# Editing a minibinder against a Peptostreptococcus thioredoxin

The target is a thioredoxin from Peptostreptococcus, a member of a family of small redox proteins. The site lies where its C-terminal helix and tail run beside a hairpin of two strands, and the binder is a helical protein of 83 residues. All structures and effects on binding described here were computed, and none was measured.

Target sequence: MKLLVWNKENSIEDVIKKDKIVILEFGSEVCGACKSINYKLSNWIEEREGIVGYYIAVEDNMELAAELGIFSSPVVMVYVEEALTIREAGYFGLEQILKDILRYKNLLEDK

Starting binder: SLEREADRLYQLFKVALFLIRRRTKNEEFKREIRRAMREYAGAPQEVLMDAVVEIVRKHGIPNTEELLEVYEEYKEVIKKIRQ

Structure prediction before any mutation:
């Protein structure tokens, strides 16, 4: 699965139901860190099942960003079974976020 | 920092517990967890976690390996903080 561009046709409530794990990246065109995170997230998601990701351009979605309290970029939010489990903004370690997501994925894939 | 790491592991533990609680049909386990969360609401993180793990083990709840691994990692971090 790839990181999808969010196009406003769905509410956040609908988006967080698309799979068991949903990753939202809020970014902007002028943000170099956002592009790096987008690339890394897209590659990481593509190789995995049960995870869907959305890229949300803040400059095109200012009402949504304001509702979620997003005043800078990048922001990564992770929902597991519709519950917000991770929210990181500004400077953060993406690798640790990805490791934590795999731990949640293992829990969901119980044998 | 070690304190930040402990808080992250505690958050992971809480989410893991949430997922286990959603899936299980063991109503007695659910009642004991609710009781423990109420009783230990103001207690240190480790005290609540200890109580939860005891209840999980008592009822033989399946598929709890990640919860228990996170618990042990938390305890190792706390040990380092105390030293």
């Amino acid at each position: 699965m790839k990181l999808l561009v969010w196009n406003k046709e769905n509410s956040i409530e609908d988006v967080i139901k698309k799979d068991k794990i949903v990753i939202l990246e809020f970014g902007s065109e002028v943000c170099g860190a956002c592009k790096s995170i987008n690339y890394k997230l897209s590659n990481w998601i593509e190789e995995r099942e049960g995870i869907v990701g959305y890229y949300i351009a803040v400059e095109d979605n200012m009402e949504l960003a304001a509702e979620l309290g997003i005043f800078s970029s990048p922001v990564v939010m992770v929902y597991v079974e519709e519950a917000l489990t991770i929210r990181e903004a500004g400077y953060f370690g993406l690798e640790q976020i990805l490791k934590d997501i795999l731990r949640y994925k293992n829990l969901l894939e119980d044998k | 920092s070690l304190e930040r790491e402990a808080d992250r592991l505690y958050q992971l533990f809480k989410v893991a517990l949430f997922l286990i609680r959603r899936r299980t049909k063991n109503e007695e386990f659910k009642r004991e967890i609710r009781r423990a969360m109420r009783e230990y609401a103001g207690a240190p993180q480790e005290v609540l976690m200890d109580a939860v793990v005891e209840i999980v083990r008592k009822h033989g709840i399946p598929n709890t390996e990640e919860l228990l691994e996170v618990y042990e990692e938390y305890k190792e971090v706390i040990k380092k903080i105390r030293q």

In the starting model, binder helix 1 lay across both the target's helix (Q96 to L108) and its hairpin (V80 to T85). Binder helix 4 met the target's helix around R103 and L107. Each variant was made from the best design so far and compared with it.

## L12T

Binder L12, in helix 1, rested against target D100 and Y104. The L12T variant was predicted to bind the target far better, and it became the best design so far.

T12 kept the contact with Y104 and left D100. Binder L19 moved from target E81 and L107 to Y104, while I20 replaced A16 against L107. A smaller, more polar side chain probably suited the edge of a charged patch and let the helix settle differently.

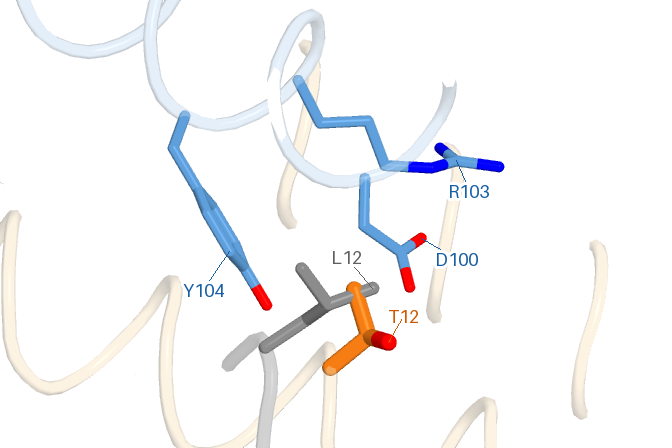
L12T with target D100, R103 and Y104; in the close-ups, the old side chain is gray, the new one orange and the target's residues blue. Dashes in these pictures mark polar contacts in a single prediction; only those that persist from model to model count as bonds in the text.

## V15T + L19W + I20T

In helix 1, binder V15 touched target T85 and Y104, L19 touched V80 and Y104, and I20 touched L107. Relative to the best design so far, these edits made a far poorer predicted binder and were dropped.

No reliable pose emerged. The threonines added polarity to a largely hydrophobic surface, and tryptophan may have been too bulky, but their effects could not be separated.

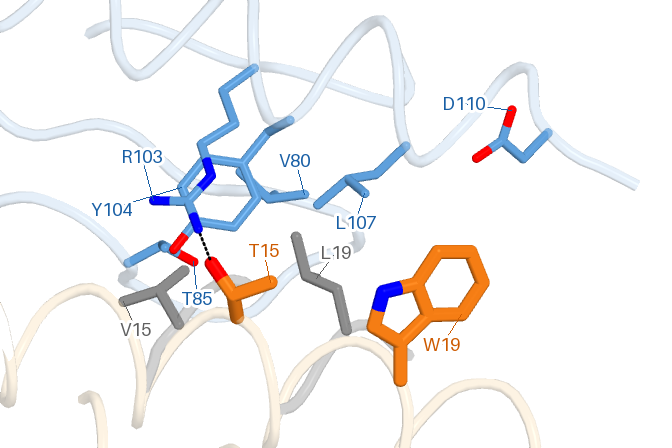
L19W and V15T with target V80, T85, R103, Y104, L107 and D110.

## R23E

Binder R23, in helix 1, formed salt bridges with target E81 and D110 and lay against L108, hydrogen bonding to its backbone. With R23E, the complex was expected to be far less stable, so arginine stayed.

The variant could not be placed on the target with confidence. Glutamate cannot donate the backbone hydrogen bond, and the nearby acidic residues probably repelled it.

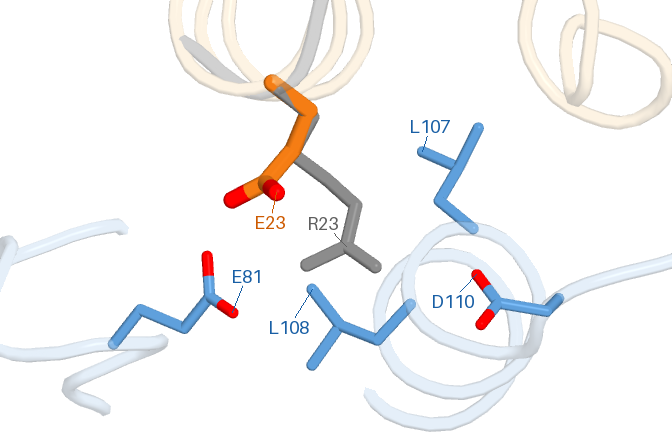
R23E, with the variant laid onto the earlier design's pose, near target E81, L107, L108 and D110.

## V15P + I20L + E66Q

Binder V15 lay against target T85 and Y104, and I20 against L107. E66, in helix 4, touched L107, made a salt bridge with R103 and hydrogen bonded to N106. In predicted binding, the advantage went to the best design so far by a wide margin.

The variant's position was uncertain. Proline tends to disrupt a helix and glutamine cannot form a salt bridge, although no edit could be blamed individually.

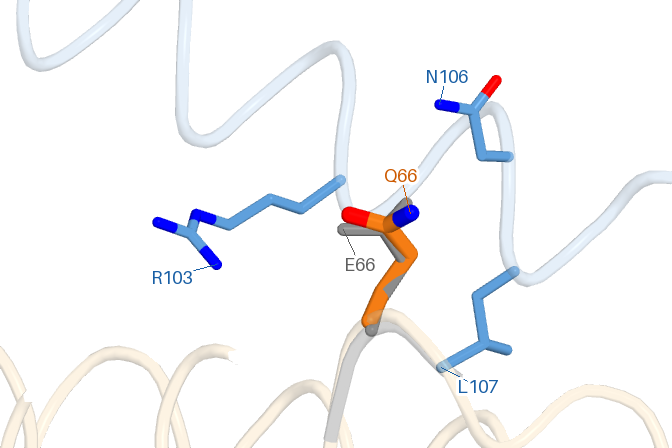
E66Q with target R103, N106 and L107.

## R8I

Binder R8, early in helix 1, leaned against target Q96. The R8I variant was predicted to bind far worse and was discarded.

The model gave no dependable arrangement of the complex. A branched hydrocarbon may be a poor match for polar Q96 and acidic D100, with which R8 had formed a salt bridge in the starting design.

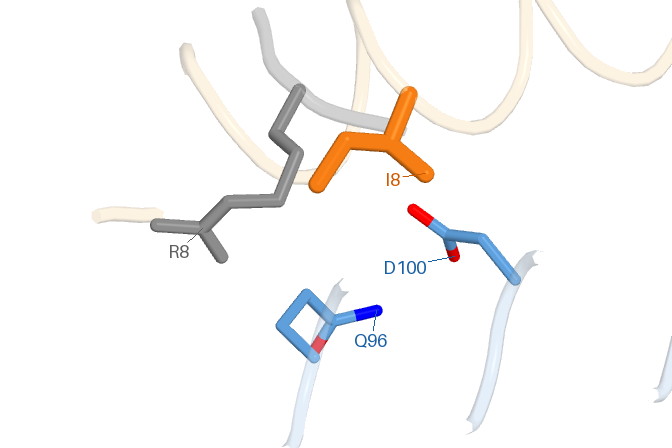
R8I with target Q96 and D100.

## V70Y

Binder V70, in helix 4, sat against target R103. V70Y made the design a far poorer binder in the prediction, and valine was retained.

The binding pose became uncertain. The aromatic ring may have crowded R103, which also formed salt bridges with binder E66 and E73.

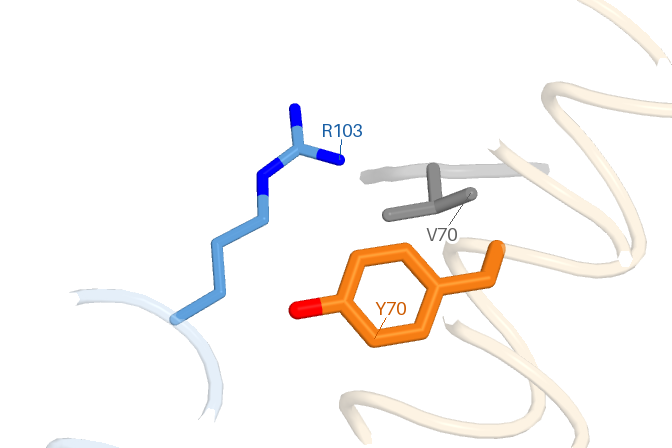
V70Y with target R103.

## V15G

Binder V15 spanned target T85 on the hairpin and Y104 on the helix. Once the binder acquired V15G, the modelled complex was far less stable, and the edit was rejected.

G15 only grazed Y104. Binder T12 also lost Y104, and E66 lost its salt bridge with R103. Removing the side chain probably left a gap in the middle of the interface, and glycine may also have loosened the helix.

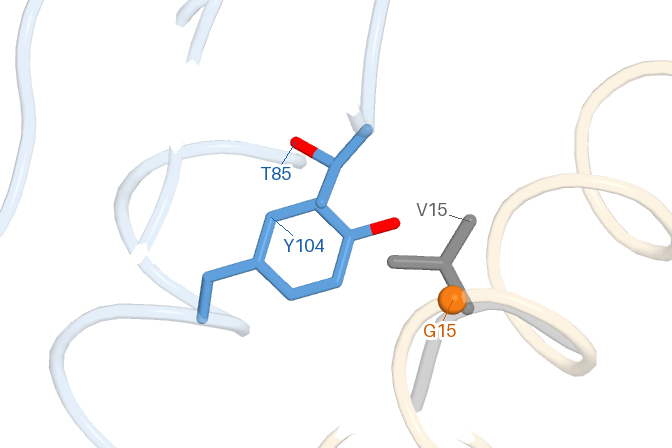
V15G with target T85 and Y104.

## R23Q

Binder R23 engaged target E81, D110 and L108. When R23Q was compared with the best design so far, predicted binding strongly favored keeping arginine.

Q23 hydrogen bonded to the backbone of target L107 instead. Binder L19 gained L107, and R22 exchanged a hydrogen bond to the E81 backbone for a salt bridge with its side chain. Since neutral and acidic replacements both fared badly, positive charge at position 23 seemed important.

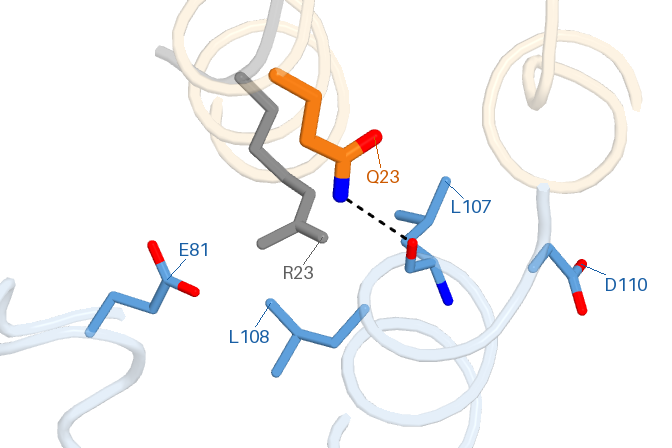
R23Q with target E81, L107, L108 and D110.

## L19M

Binder L19 nestled against target V80 and Y104. The L19M variant was computed to bind far worse and was not kept.

M19 retained those partners and also reached L107 and L108, while binder R23 lost its hydrogen bond to the L108 backbone. The longer side chain may have disturbed that bond, but the contacts did not explain so large a decline.

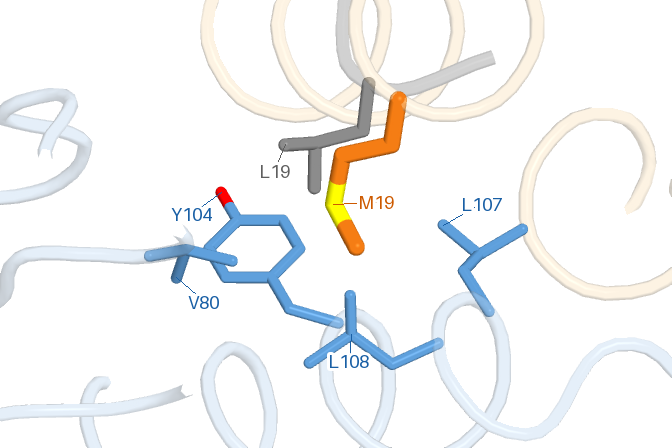
L19M with target V80, Y104, L107 and L108.

## R23E + N63M + E66V

Binder R23 paired with target E81 and D110, and E66 engaged R103, N106 and L107. N63, in a binder loop, brushed L107 and the tail from E109 to K111. Together, the edits gave a far poorer predicted binder and were set aside.

No trustworthy pose was found. R23E had been enough to cause this alone, so little could be learned about the other edits.

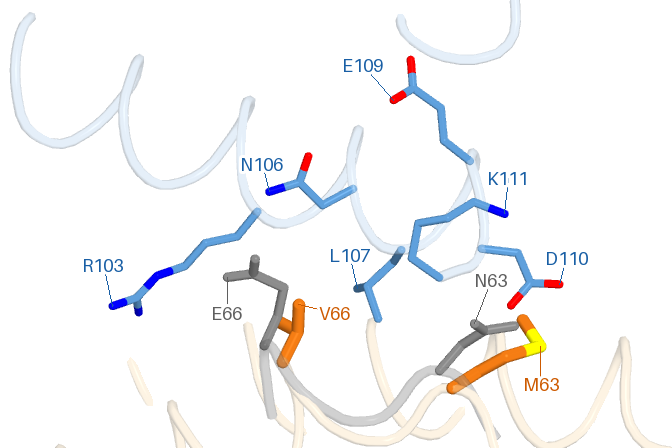
E66V and N63M with target R103, N106, L107 and E109 to K111.

## V70D

Binder V70 made a nonpolar contact with target R103. With V70D, the complex was expected to be far less stable, and valine again remained.

Although aspartate could in principle pair with arginine, the variant had no well-defined placement. It would have added negative charge between binder E66 and E73, and it forms helices poorly. Together with V70Y, this suggested a preference for a compact, nonpolar side chain.

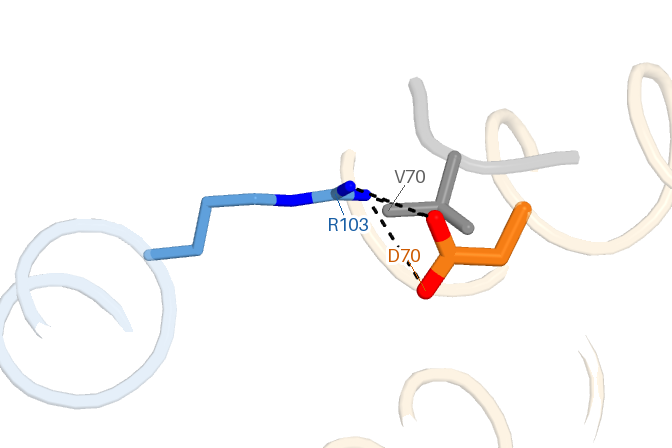
V70D with target R103.

## A16D

Binder A16, in helix 1, made only glancing contact with target Y104 and L107. In computed binding, the best design so far held a large advantage over A16D and was retained.

The variant could not be positioned reliably. A charge beside these hydrophobic side chains would probably be costly to shield from water.

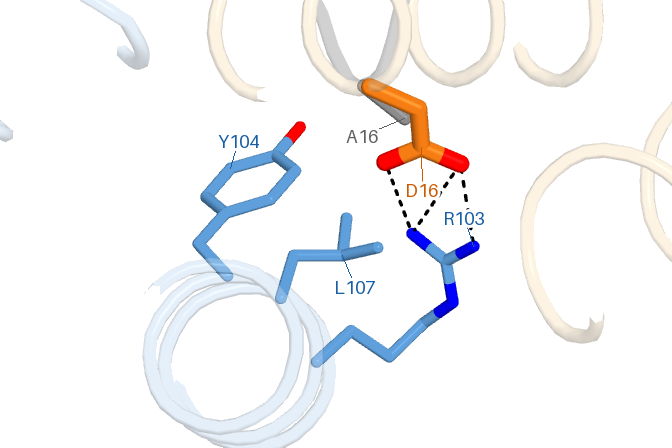
A16D with target R103, Y104 and L107.

## E65N

Binder E65, in helix 4, had no persistent contact with the target. The E65N variant was predicted to bind about as well and was not adopted.

N65 found no steady partner either, so this side chain probably contributed little in this pose.

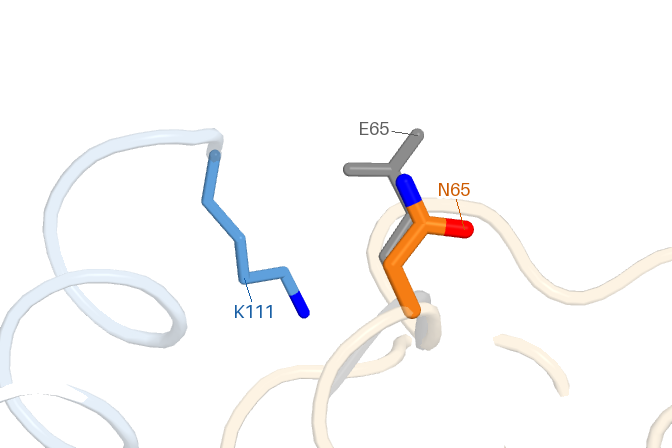
E65N with target K111.

## A16T + L19Q + E73D

Binder A16 skimmed target Y104 and L107, L19 touched V80 and Y104, and E73, in helix 4, formed salt bridges with K99 and R103. These edits yielded a roughly equivalent predicted binder and were not carried forward.

The variant adopted a different pose, in which T16 and D73 had no steady contacts and Q19 only brushed L107. The contacts did not explain the tie, which therefore said little about what the original pose would tolerate.

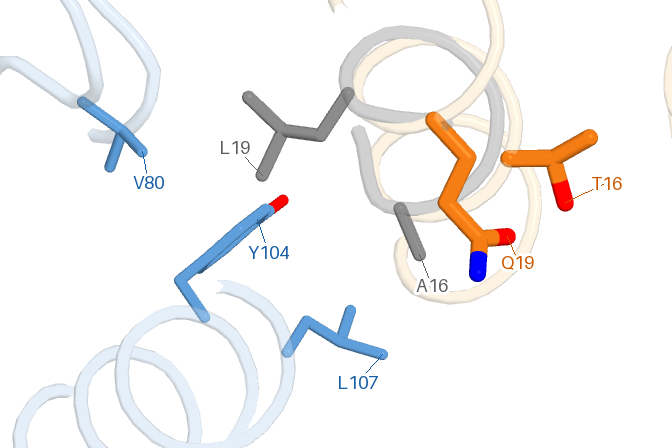
L19Q and A16T with target V80, Y104 and L107.

## R8A

Binder R8 rested against target Q96. With R8A, the modelled complex was less stable, so arginine was kept.

A8 had no lasting contact, and the pose shifted. Binder Q11 hydrogen bonded to the backbone of target T85, and V15 and A16 reached L107, but L19 lost V80 and Y104 and I20 lost L107. Alanine and isoleucine both lack arginine's reach and charge, which may have helped hold this end of the helix in place.

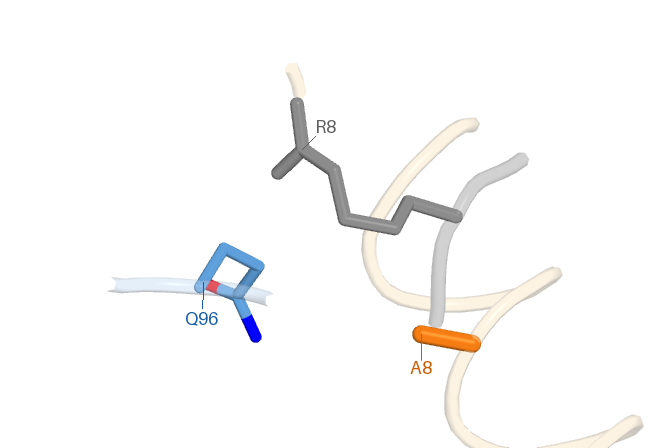
R8A with target Q96.

## R22K

Binder R22, in helix 1, hydrogen bonded to the backbone of target E81. In predicted binding, the advantage went to R22K, which became the best design so far.

K22 lay against E81. Binder R23 gave up E81 and L108 and hydrogen bonded to the L107 backbone, while L19 gained L107 and N63 bonded to the N106 backbone. Lysine preserved the positive charge, and the benefit may have come from this rearrangement of its neighbors.

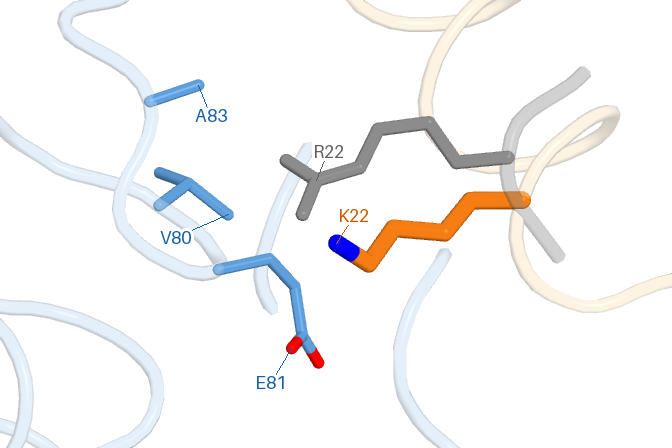
R22K with target V80, E81 and A83.

## K22R + E66D + L67K

Binder K22 touched target E81. In helix 4, E66 engaged R103, N106 and L107, while L67 lightly touched L107. This variant was predicted to bind better, and all three edits were kept.

The restored R22 formed a salt bridge with E81. D66 paired with target K111, and K67 lay along L107 and hydrogen bonded to its backbone. Binder R23 regained E81 and the L108 backbone. L19 gained L108 but lost V80 and Y104, and R8 lost a salt bridge with D100.

Helix 4 may have benefited from gripping the end of the target's helix and its tail, although no edit was isolated.

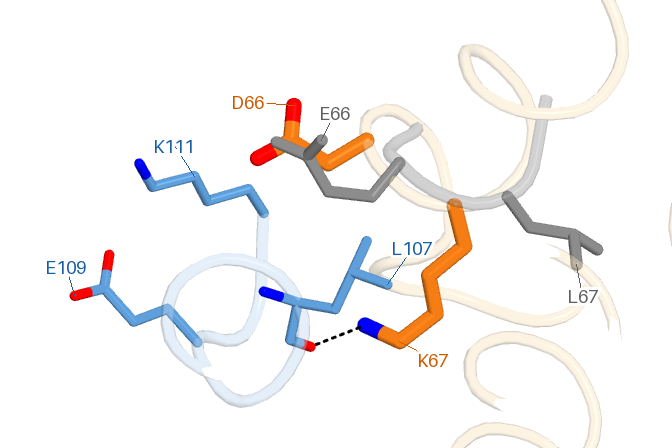
E66D and L67K, with the old binder laid onto the new pose, near target L107, E109 and K111.

## The final design

The last variant was the best overall. It differed from the start by L12T + E66D + L67K, had a confidently modelled interface and was predicted to bind far better.

Final binder: SLEREADRLYQTFKVALFLIRRRTKNEEFKREIRRAMREYAGAPQEVLMDAVVEIVRKHGIPNTEDKLEVYEEYKEVIKKIRQ

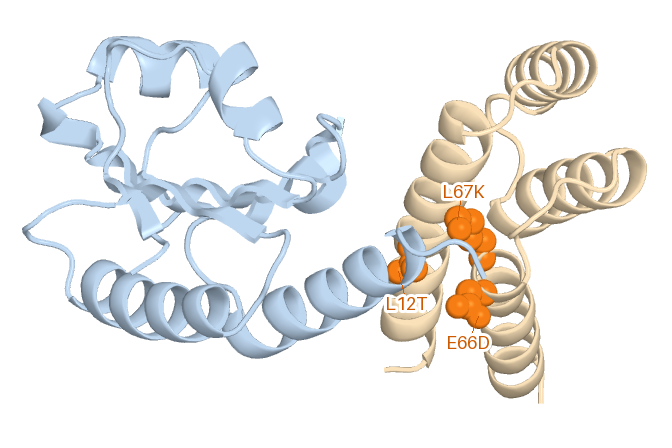
The whole final complex, with the target pale blue, the binder pale orange and the side chains that differ from the start as orange spheres.

## What this target wants from a binder

The predictions favor a binder helix with modestly sized side chains along the target's hydrophobic center. Threonine suited binder position 12 beside target Y104, valine suited position 15 between T85 and Y104, and leucine suited position 19, finally against L107 and L108. Binder F18 covered target E81 and A83 but was never varied.

Around that center, they favor positive charge: arginine at binder position 8 near target Q96, arginine or lysine at 22 beside E81, and arginine at 23 near E81 and the L108 backbone. On helix 4, they favor valine at 70 and, as a pair, D66 toward target K111 and K67 toward the L107 backbone. Binder E73 retained a salt bridge with target R103.

The predictions argue against acidic residues at binder positions 16, 23 and 70, loss of the charge at 8 or 23, glycine at 15, methionine at 19 and a bulky ring at 70.